# Side-chain substitutions in a nanobody designed against the exodeoxyribonuclease 7 small subunit

The target, the exodeoxyribonuclease 7 small subunit from Chloroflexota, has the sequence: MAKANPAVEQLTYEQALQELEKILADLESESRGLDDTMNLFERGRQLIQHCQTLLDKAELKVRTLGQNNDIEETED

The starting nanobody (VHH) has the sequence: QVQLVESGGGSVQAGGSLRLSCAASGNTLLLYAMGWFRQAPGKEREGVAALRSLNGKTYYADSVKGRFTVSLDNAKNTVYLQMNSLKPEDTALYYCAALRLPGLDLLNPNNPNLYWGQGTQVTVSA

A model of the two together, with the target as the first chain:
Amino acid sequence: MAKANPAVEQLTYEQALQELEKILADLESESRGLDDTMNLFERGRQLIQHCQTLLDKAELKVRTLGQNNDIEETED
Amino acid sequence: QVQLVESGGGSVQAGGSLRLSCAASGNTLLLYAMGWFRQAPGKEREGVAALRSLNGKTYYADSVKGRFTVSLDNAKNTVYLQMNSLKPEDTALYYCAALRLPGLDLLNPNNPNLYWGQGTQVTVSA
């Protein structure tokens, strides 16, 4: 907790969702200072953005497979 | 946890316009998405329009594309549905909904993580 968390971009979707659930529960608590609240909020925003990126990639991949049977992976 | 209050429903002639509002309160930090669903008499609830909170990306049912616009005022935690060119088949009870956790298919009324408002009636006369 006091040490650096893993970078958000290293998390799987399931790991990010699990941590986001914990952050949401912690933000419902009223027993913390402003700095801690802001840190949780910013981490939560990053987790949501990461989840959005992963879901957008999954949606695009499904659409591409359904559209023409070609998988054009130009990426690493 | 999240409380949603709709307003703006009413009766209008076909071709008319209405604007629905939905104010979110309570634990509204980090909401993933907000949107609108509707249920016509004798039919199942269906997704109408939704918006992802952080990036503003919008999603619409095919039946309303080009006629309805969803938007969000982040400062007020209020989502709007501008409904133009209304048709009698748009008559329904319109529900505001919020989603706290990421997920696919923002227009799926069966997502168990949705929080619901009480609904506001829209009636469109021929």
């Amino acid at each position: 907790m006091a040490k650096a968390n893993p970078a958000v971009e290293q998390l799987t979707y399931e790991q990010a969702l699990q941590e986001l659930e914990k952050i949401l529960a912690d933000l419902e608590s009223e027993s913390r200072g402003l700095d801690d609240t802001m840190n949780l909020f910013e981490r939560g925003r990053q987790l949501i953005q990461h989840c959005q990126t992963l879901l957008d990639k999954a949606e695009l991949k499904v659409r591409t497979l359904g559209q023409n049977n070609d998988i054009e992976e130009t990426e690493d | 946890q999240v409380q949603l209050v709709e307003s703006g429903g009413g009766s209008v002639q076909a071709g008319g316009s209405l604007r629905l509002s939905c104010a979110a309160s309570g634990n509204t930090l980090l909401l993933y998405a907000m949107g609108w669903f509707r249920q016509a008499p004798g039919k199942e609830r269906e997704g109408v329009a939704a918006l992802r909170s952080l990036n503003g990306k919008t999603y619409y049912a095919d039946s309303v594309k080009g006629r309805f616009t969803v938007s969000l005022d982040n400062a007020k935690n209020t989502v709007y549905l501008q409904m133009n060119s209304l048709k009698p088949e748009d008559t329904a009870l319109y529900y505001c909904a919020a989603l706290r956790l990421p997920g696919l298919d923002l227009l799926n009324p069966n997502n168990p993580n949705l929080y619901w408002g009480q609904g506001t009636q829209v009636t469109v006369s021929a």

Residues are numbered sequentially along each chain, without an antibody numbering scheme. All structures and outcomes described here are computed predictions, and none is an experimental measurement.

The site is helical. Its nonpolar surface includes target Leu17, Leu20, Leu24, Phe41, Ile48 and Leu55, accompanied by polar residues such as Glu28, Gln49, Gln52 and Asp56. In the starting complex, the binder's CDR1 lies against target Phe41 and Ile48, CDR2 approaches Gln52 and Asp56, and CDR3 covers Leu17, Leu20 and Leu55. Every substitution is made in the binder, and each trial is compared with the parent sequence, meaning the best design up to that point.

## Trial 1: Leu29Met and Leu104Phe

Together, Leu29Met and Leu104Phe are predicted to leave the binder about as adherent to the target as before. In CDR1, Met29 retains the leucine's contact with target Phe41 and adds Leu27. In CDR3, Phe104 stays on target Leu55 and extends to Ala58 and Glu59. The wider contact brings no evident benefit, and the parent sequence is retained.

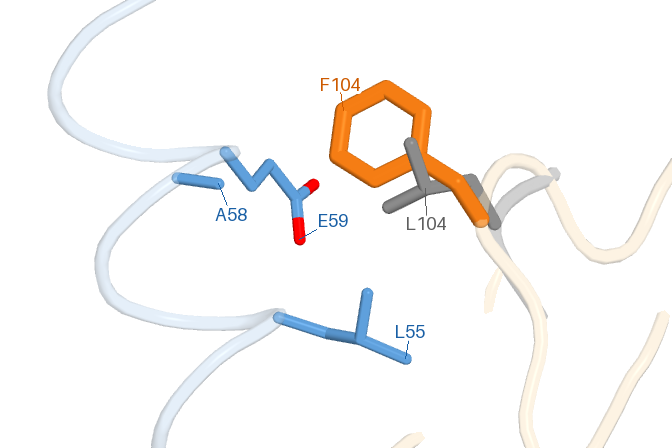
Leu104Phe beside target Leu55, Ala58 and Glu59, with the old side chain in gray, the new one in orange and target residues in blue. Throughout, dashed lines are the polar contacts of just the one model drawn; a bond that most other predictions lack is treated as absent in the text.

## Trial 2: Arg52Tyr and Leu54Lys

Predicted binding with Arg52Tyr and Leu54Lys worsens, and the variant cannot be placed reliably on the target. In the parent's CDR2, Arg52 lies against target Gln52 and forms a salt bridge with Asp56, while Leu54 touches target Ile48. Tyrosine cannot supply that charge pair, and lysine brings a charge to a nonpolar contact. Either could explain the loss, and neither is kept.

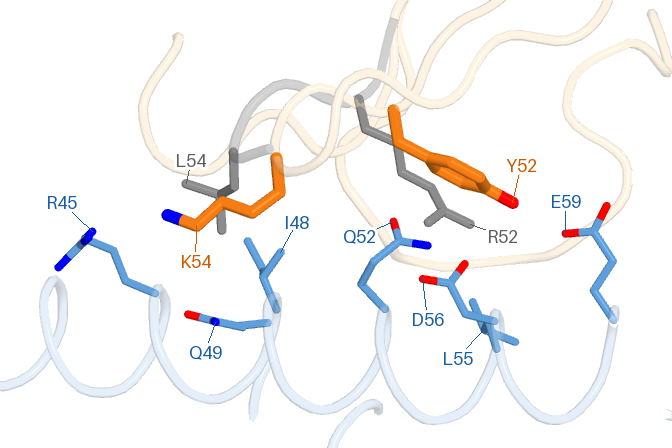
Leu54Lys and Arg52Tyr near target Ile48, Gln52 and Asp56.

## Trial 3: Leu30Ile, Leu54Tyr and Lys57Ser

The variant carrying Leu30Ile, Leu54Tyr and Lys57Ser is expected to bind less well and is dropped. No dependable pose emerges. The parent's Leu30 nestles among target Leu24, Phe41, Gly44, Arg45 and Ile48, where isoleucine, branching closer to the backbone, may fit poorly. Tyrosine also enlarges the residue facing target Ile48, whereas binder Lys57 only grazes Asp56. The individual effects cannot be separated.

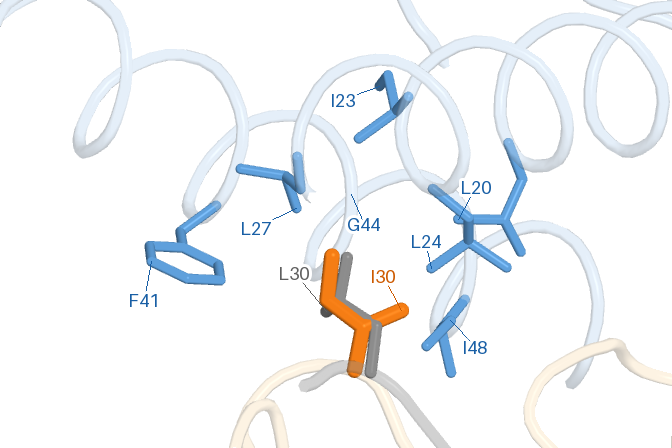
Leu30Ile among target residues including Leu24, Phe41, Gly44 and Ile48.

## Trial 4: Leu30Ser, Tyr32Arg and Asn55Tyr

Compared with the parent sequence, Leu30Ser, Tyr32Arg and Asn55Tyr are predicted to reduce affinity greatly. Serine removes most of the nonpolar bulk at binder position 30, and arginine replaces a ring that rests on target Ile48 and Gln52. Binder Asn55 has only a marginal contact with Gln52 to lose. Weakened CDR1 packing is a plausible cause, although the pose is too uncertain to confirm it. The set is discarded.

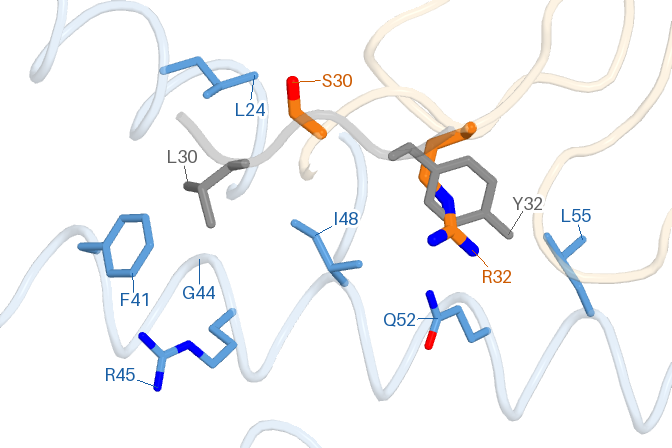
Leu30Ser and Tyr32Arg with target Leu24, Phe41, Ile48 and Gln52.

## Trial 5: Tyr32Asn, Arg100Asp and Leu104Tyr

Predicted affinity for the variant with Tyr32Asn, Arg100Asp and Leu104Tyr falls steeply, and no credible pose is found. The original residues cover target Ile48, Leu24 and Leu55, respectively. Each replacement is shorter or more polar, so the combination probably serves this hydrophobic surface poorly. The parent sequence stands.

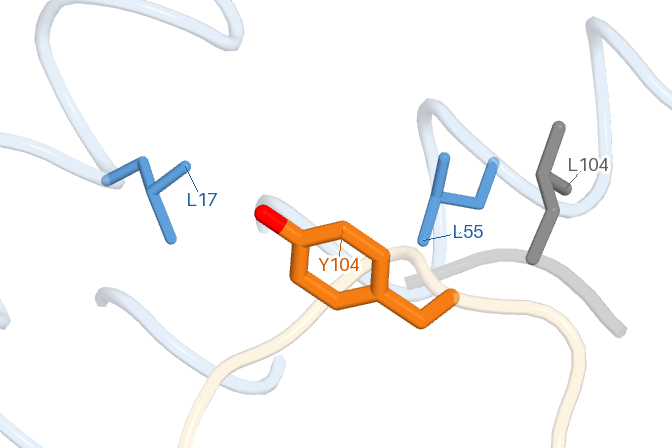
Leu104Tyr near target Leu17 and Leu55, with the variant laid onto the parent's pose.

## Trial 6: Arg100Phe and Leu104Phe

If Arg100Phe and Leu104Phe are applied, binding is predicted to improve. The new rings keep their predecessors' partners, Phe100 on target Leu24 and Phe104 on target Leu55. Binder Tyr32 and Arg52 also gain hydrogen bonds to target Gln52.

An uncharged ring plausibly suits a leucine surface better than arginine does. Since Leu104Phe gave no gain in the first trial, position 100 is the likelier contributor, but neither substitution is isolated here. Both enter the parent sequence.

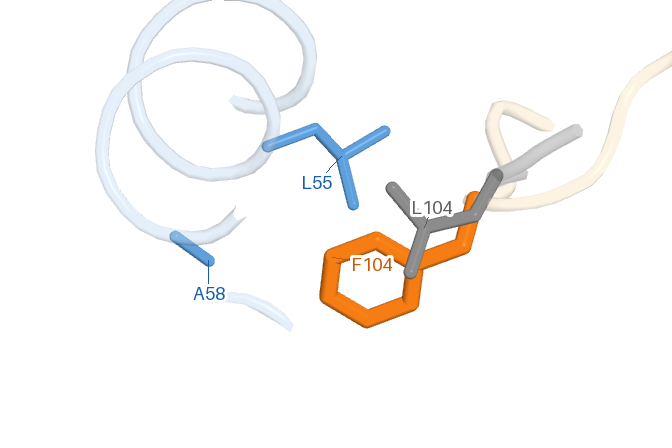
Leu104Phe beside target Leu55 and Ala58.

## Trial 7: Leu29Met

Leu29Met alone renders the binder neither more nor less adherent in the prediction. The leucine's packing against target Phe41 gives way to a glancing contact between methionine and target Leu24. That this costs so little suggests that position 29 bears a modest share of the interface. Leucine is retained.

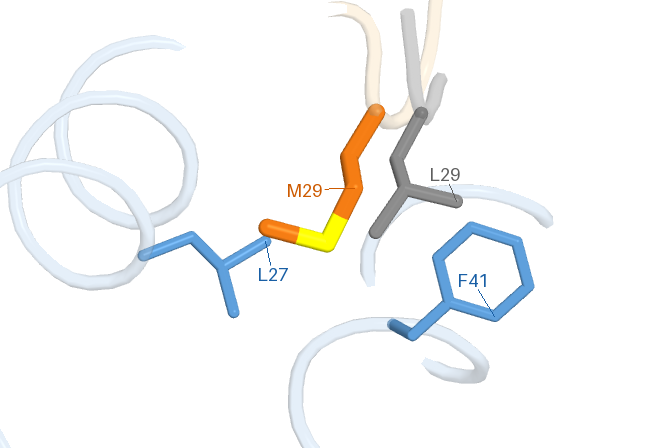
Leu29Met near target Leu27 and Phe41.

## Trial 8: Asn55Asp

Predicted binding with Asn55Asp improves greatly, and the substitution is carried forward. In CDR2, Asn55 only brushes target Gln52 and Asp56, whereas Asp55 forms a hydrogen bond with Gln52. Binder Leu54 now packs against target Ile48, while the hydrogen bonds from binder Tyr32 and Arg52 to Gln52 disappear.

A carboxylate is a good acceptor for a glutamine amide and may help seat the loop. It also lies near the like charge of target Asp56, however, so the contacts only partly explain a gain of this size.

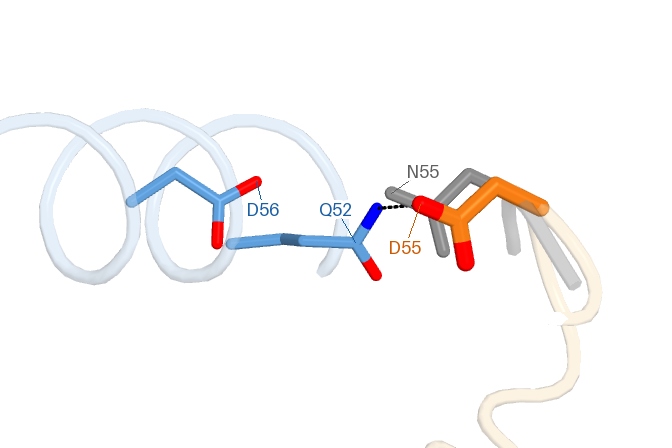
Asn55Asp beside target Gln52 and Asp56.

## Trial 9: Leu30His and Leu101Phe

The variant with Leu30His and Leu101Phe is expected to bind far less well and is rejected. Its placement on the target is uncertain. Histidine introduces a polar ring into the largely nonpolar recess occupied by Leu30. In CDR3, phenylalanine replaces a leucine fitted against target Leu17, Leu20, Glu21 and Leu24. Either site may be unable to accommodate a rigid, flat side chain.

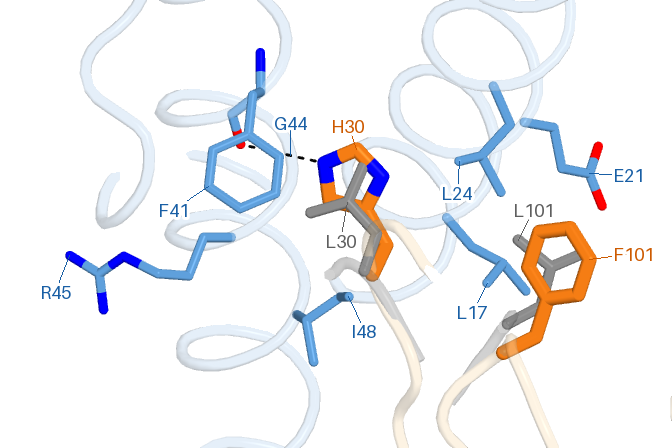
Leu30His and Leu101Phe with target Leu17, Glu21, Leu24, Phe41 and Ile48.

## Trial 10: Leu30Phe, Pro102Trp and Gly103Val

Relative to the parent sequence, Leu30Phe, Pro102Trp and Gly103Val are predicted to lower affinity sharply, leaving no trustworthy pose. The parent's Pro102 sits against target Leu20, Ile48 and Cys51, with a backbone hydrogen bond to Tyr13. Binder Gly103 skims target Tyr13 and Leu55. Every replacement adds bulk, and crowding at the closely surrounded positions 30 and 102 is a reasonable inference. None is adopted.

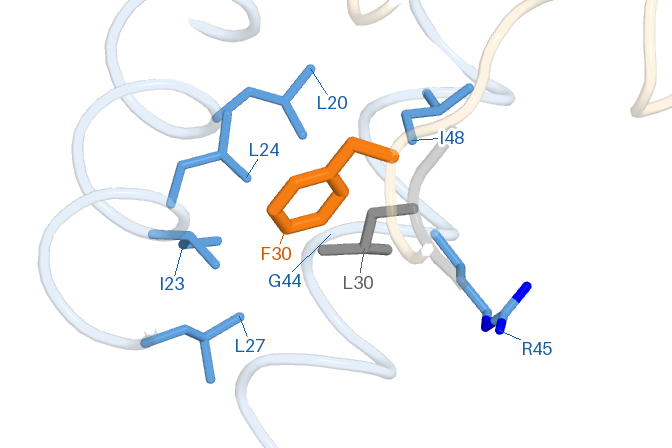
Leu30Phe among target residues including Leu24, Gly44, Arg45 and Ile48.

## Trial 11: Pro102Thr

Predicted affinity for the Pro102Thr variant drops steeply, and the complex is no longer modelled with confidence. Here the loss belongs to a single substitution. Threonine still has a backbone carbonyl to offer target Tyr13, but it brings a hydroxyl toward Leu20, Ile48 and Cys51 and lacks the ring that restrains the backbone. Proline probably provides both nonpolar fit and loop shape, and it is kept.

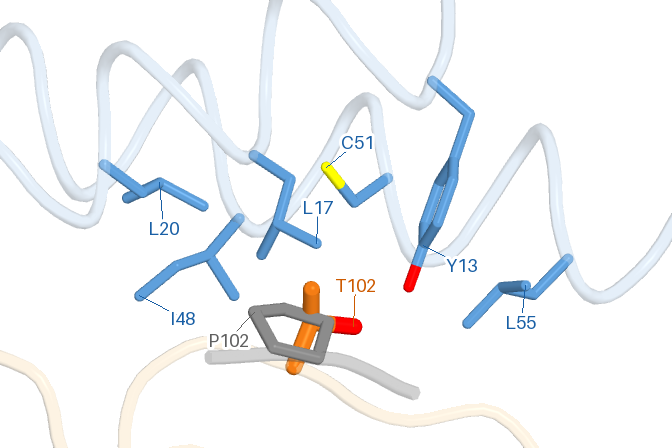
Pro102Thr with target Tyr13, Leu20, Ile48 and Cys51.

## Trial 12: Leu29Met

If Leu29Met is applied to the parent sequence that now contains Asp55, predicted binding stays essentially level. Methionine rests on target Phe41 just as leucine does. The two similarly sized nonpolar side chains appear interchangeable here, and the parent is unchanged.

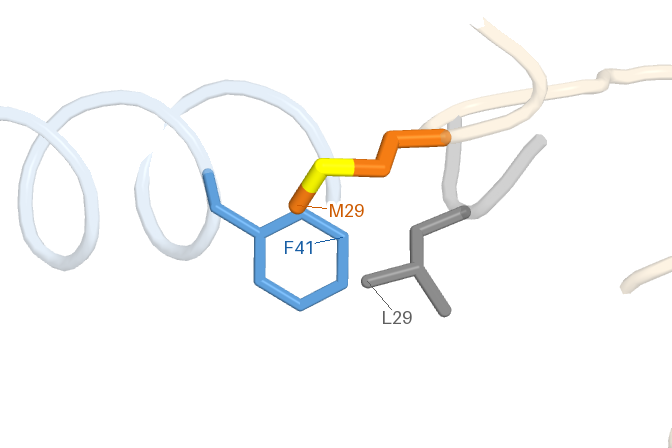
Leu29Met beside target Phe41.

## Trial 13: Phe100Leu

Phe100Leu is predicted to make the binder adhere less well. Phenylalanine packs against target Leu24, while the smaller leucine makes only faint contact with Leu20 and Leu24. Hydrophobicity alone therefore seems insufficient at position 100, where the reach and broad face of the ring probably matter. Phe100 remains.

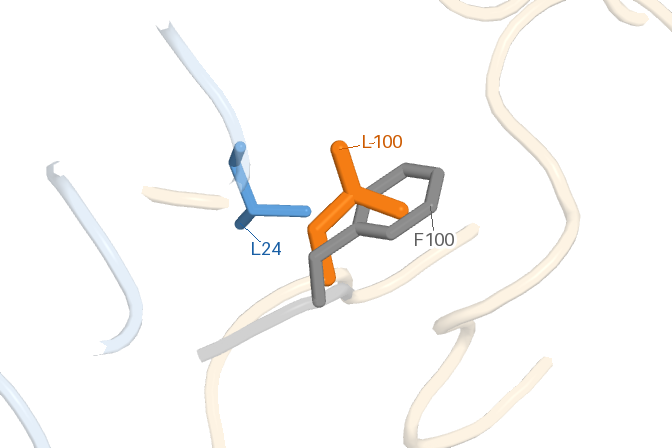
Phe100Leu beside target Leu24.

## Trial 14: Leu29Ser, Leu54Tyr and Phe100Arg

Predicted binding with Leu29Ser, Leu54Tyr and Phe100Arg worsens greatly. Ser29 still touches target Phe41. Tyr54 stays near target Gln49 and Gln52 and hydrogen-bonds to the former, but exchanges Ile48 for Arg45. Arg100 contacts target Leu24 and forms a salt bridge with Glu28.

Elsewhere, binder Asp55 loses its hydrogen bond to target Gln52, and binder Pro102 loses contact with Ile48. The new polar interactions apparently fail to repay these losses, and the variant is discarded.

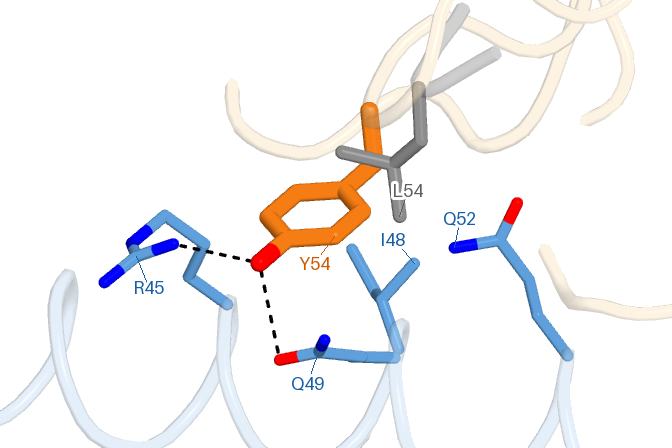
Leu54Tyr with target Arg45, Ile48, Gln49 and Gln52.

## Trial 15: Tyr32Glu and Asp55Asn

The variant with Tyr32Glu and Asp55Asn is expected to bind much more weakly and is dropped. Glu32 keeps contact with target Ile48 but not Gln52, and Asn55 hydrogen-bonds to target Asp56 instead of Gln52. The salt bridge to Asp56 passes from binder Arg52 to Lys57, while binder Asn27 gains a hydrogen bond to target Glu28 and binder Leu30 reaches Leu27.

Reversing the favorable Asn55Asp substitution probably contributes, as may placing a carboxylate against target Ile48. Relieving the like-charge pairing with Asp56 does not compensate.

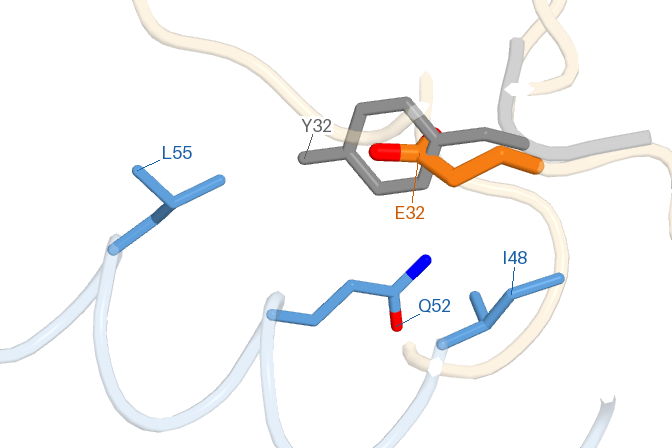
Tyr32Glu with target Ile48, Gln52 and Leu55.

## Trial 16: Leu31Ile, Gly103Met and Asp105Gly

Compared with the parent sequence, Leu31Ile, Gly103Met and Asp105Gly are predicted to enhance affinity, and all three are carried forward. Binder positions 31 and 105 have no persistent target contact before or after. Met103, like the glycine, only skims target Tyr13 and Leu55, and binder Leu101 loses its contact with Leu24.

The contacts do not explain this gain. Altered loop conformation or removal of a negative charge near an acidic target could contribute, but no single substitution can be credited.

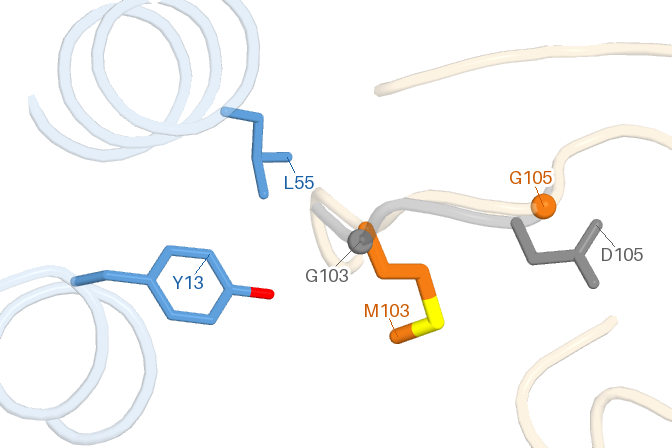
Gly103Met and Asp105Gly near target Tyr13 and Leu55.

## Trial 17: Leu30Arg

Predicted affinity for the Leu30Arg variant falls sharply. The binder shifts on the target, and Arg30 forms a salt bridge with target Glu14 instead of occupying the recess between Leu24, Phe41 and Ile48. Binder Leu29 leaves target Phe41, and the backbone hydrogen bond between binder Gln1 and target Glu28 is lost. The recess apparently cannot accept a long, charged side chain, and Leu30 is retained.

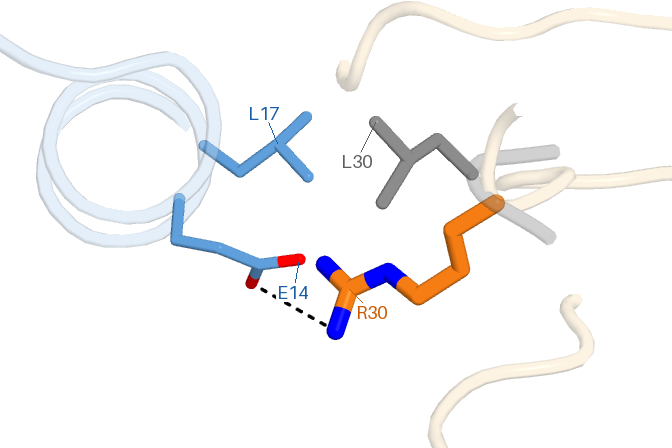
Leu30Arg with target Glu14 and Leu17, with the parent binder laid onto the new pose.

## Trial 18: Leu54Tyr, Met103Gly and Gly105Tyr

If Leu54Tyr, Met103Gly and Gly105Tyr are applied, binding is predicted to decline. Tyr54 again trades target Ile48 for Arg45 and hydrogen-bonds to Gln49. Position 103 remains in marginal contact with target Tyr13 and Leu55, and position 105 still has no stable partner. Lost packing on Ile48 may be responsible, but the variant also alters two positions from the last gain. The parent sequence stands.

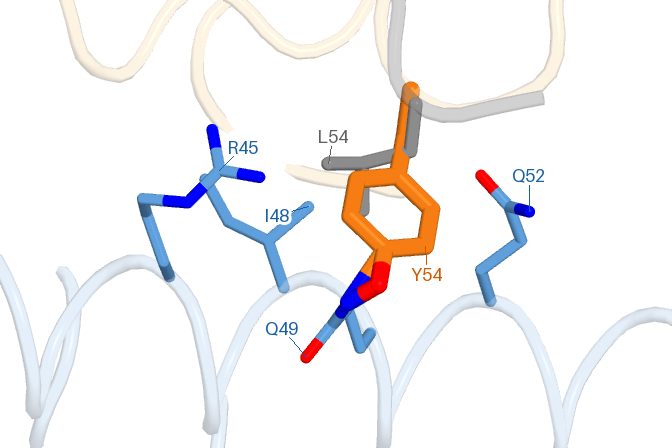
Leu54Tyr beside target Arg45, Ile48, Gln49 and Gln52.

## Trial 19: Pro102Ser and Met103Tyr

Pro102Ser and Met103Tyr render the binder far less adherent in the prediction, with no reliable pose. Serine, like threonine, replaces the proline ring facing target Leu20, Ile48 and Cys51 with a polar, less constrained residue. This could account for the loss, although tyrosine may also crowd target Tyr13 and Leu55. Neither substitution is kept.

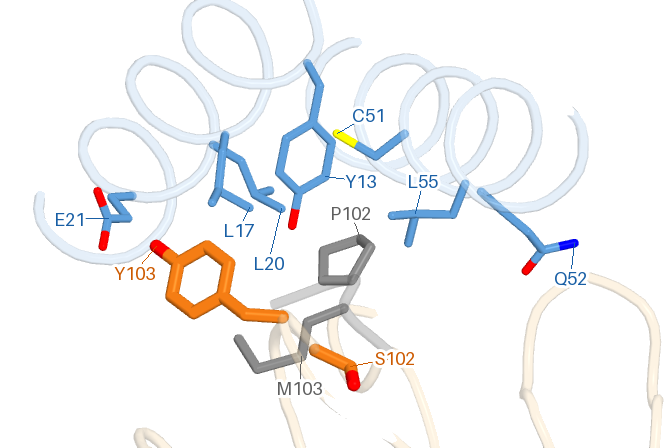
Pro102Ser and Met103Tyr near target Tyr13, Leu20, Cys51 and Leu55, with the variant laid onto the parent's pose.

## The resulting design

The best design is that of trial 16, which carries Leu31Ile, Asn55Asp, Arg100Phe, Gly103Met, Leu104Phe and Asp105Gly. It is predicted to bind far better than the starting nanobody, and its interface is modelled with confidence.

Its sequence is: QVQLVESGGGSVQAGGSLRLSCAASGNTLLIYAMGWFRQAPGKEREGVAALRSLDGKTYYADSVKGRFTVSLDNAKNTVYLQMNSLKPEDTALYYCAALFLPMFGLLNPNNPNLYWGQGTQVTVSA

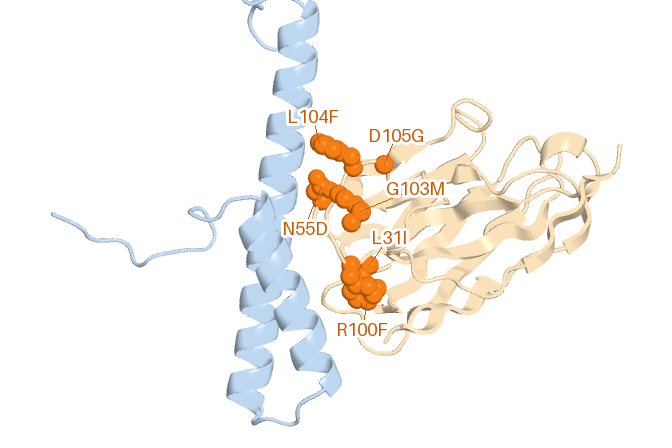
The final complex, with the target in pale blue, the binder in pale orange and side chains that differ from the start as orange spheres.

## What the target asks of a binder

The predictions favor a closely fitted nonpolar core. Binder Leu30 fills the recess bounded by target Leu24, Phe41 and Ile48, and binder Pro102 sits against Leu20, Ile48 and Cys51 while bonding through its backbone to Tyr13. Every variant that replaces either residue is predicted to bind less well, including a single substitution at each. Position 100 favors phenylalanine over leucine against target Leu24.

Around this core, the favored design keeps Leu101 on target Leu17 and Leu20, Tyr32 and Leu54 on target Ile48, and Phe104 on target Leu55, although none of these positions is varied alone. Position 29 accepts leucine or methionine. At the polar edge, the predictions strongly favor Asp55 over asparagine as a partner for target Gln52, alongside the salt bridge from binder Arg52 to target Asp56. Ile31, Met103 and Gly105 are supported only as a group.

The predictions disfavor charge at position 30, polar replacements for Pro102, and combinations that add bulk at these positions. They also disfavor giving up nonpolar packing for a new hydrogen bond or salt bridge, an exchange that repeatedly accompanies weaker computed binding to this target.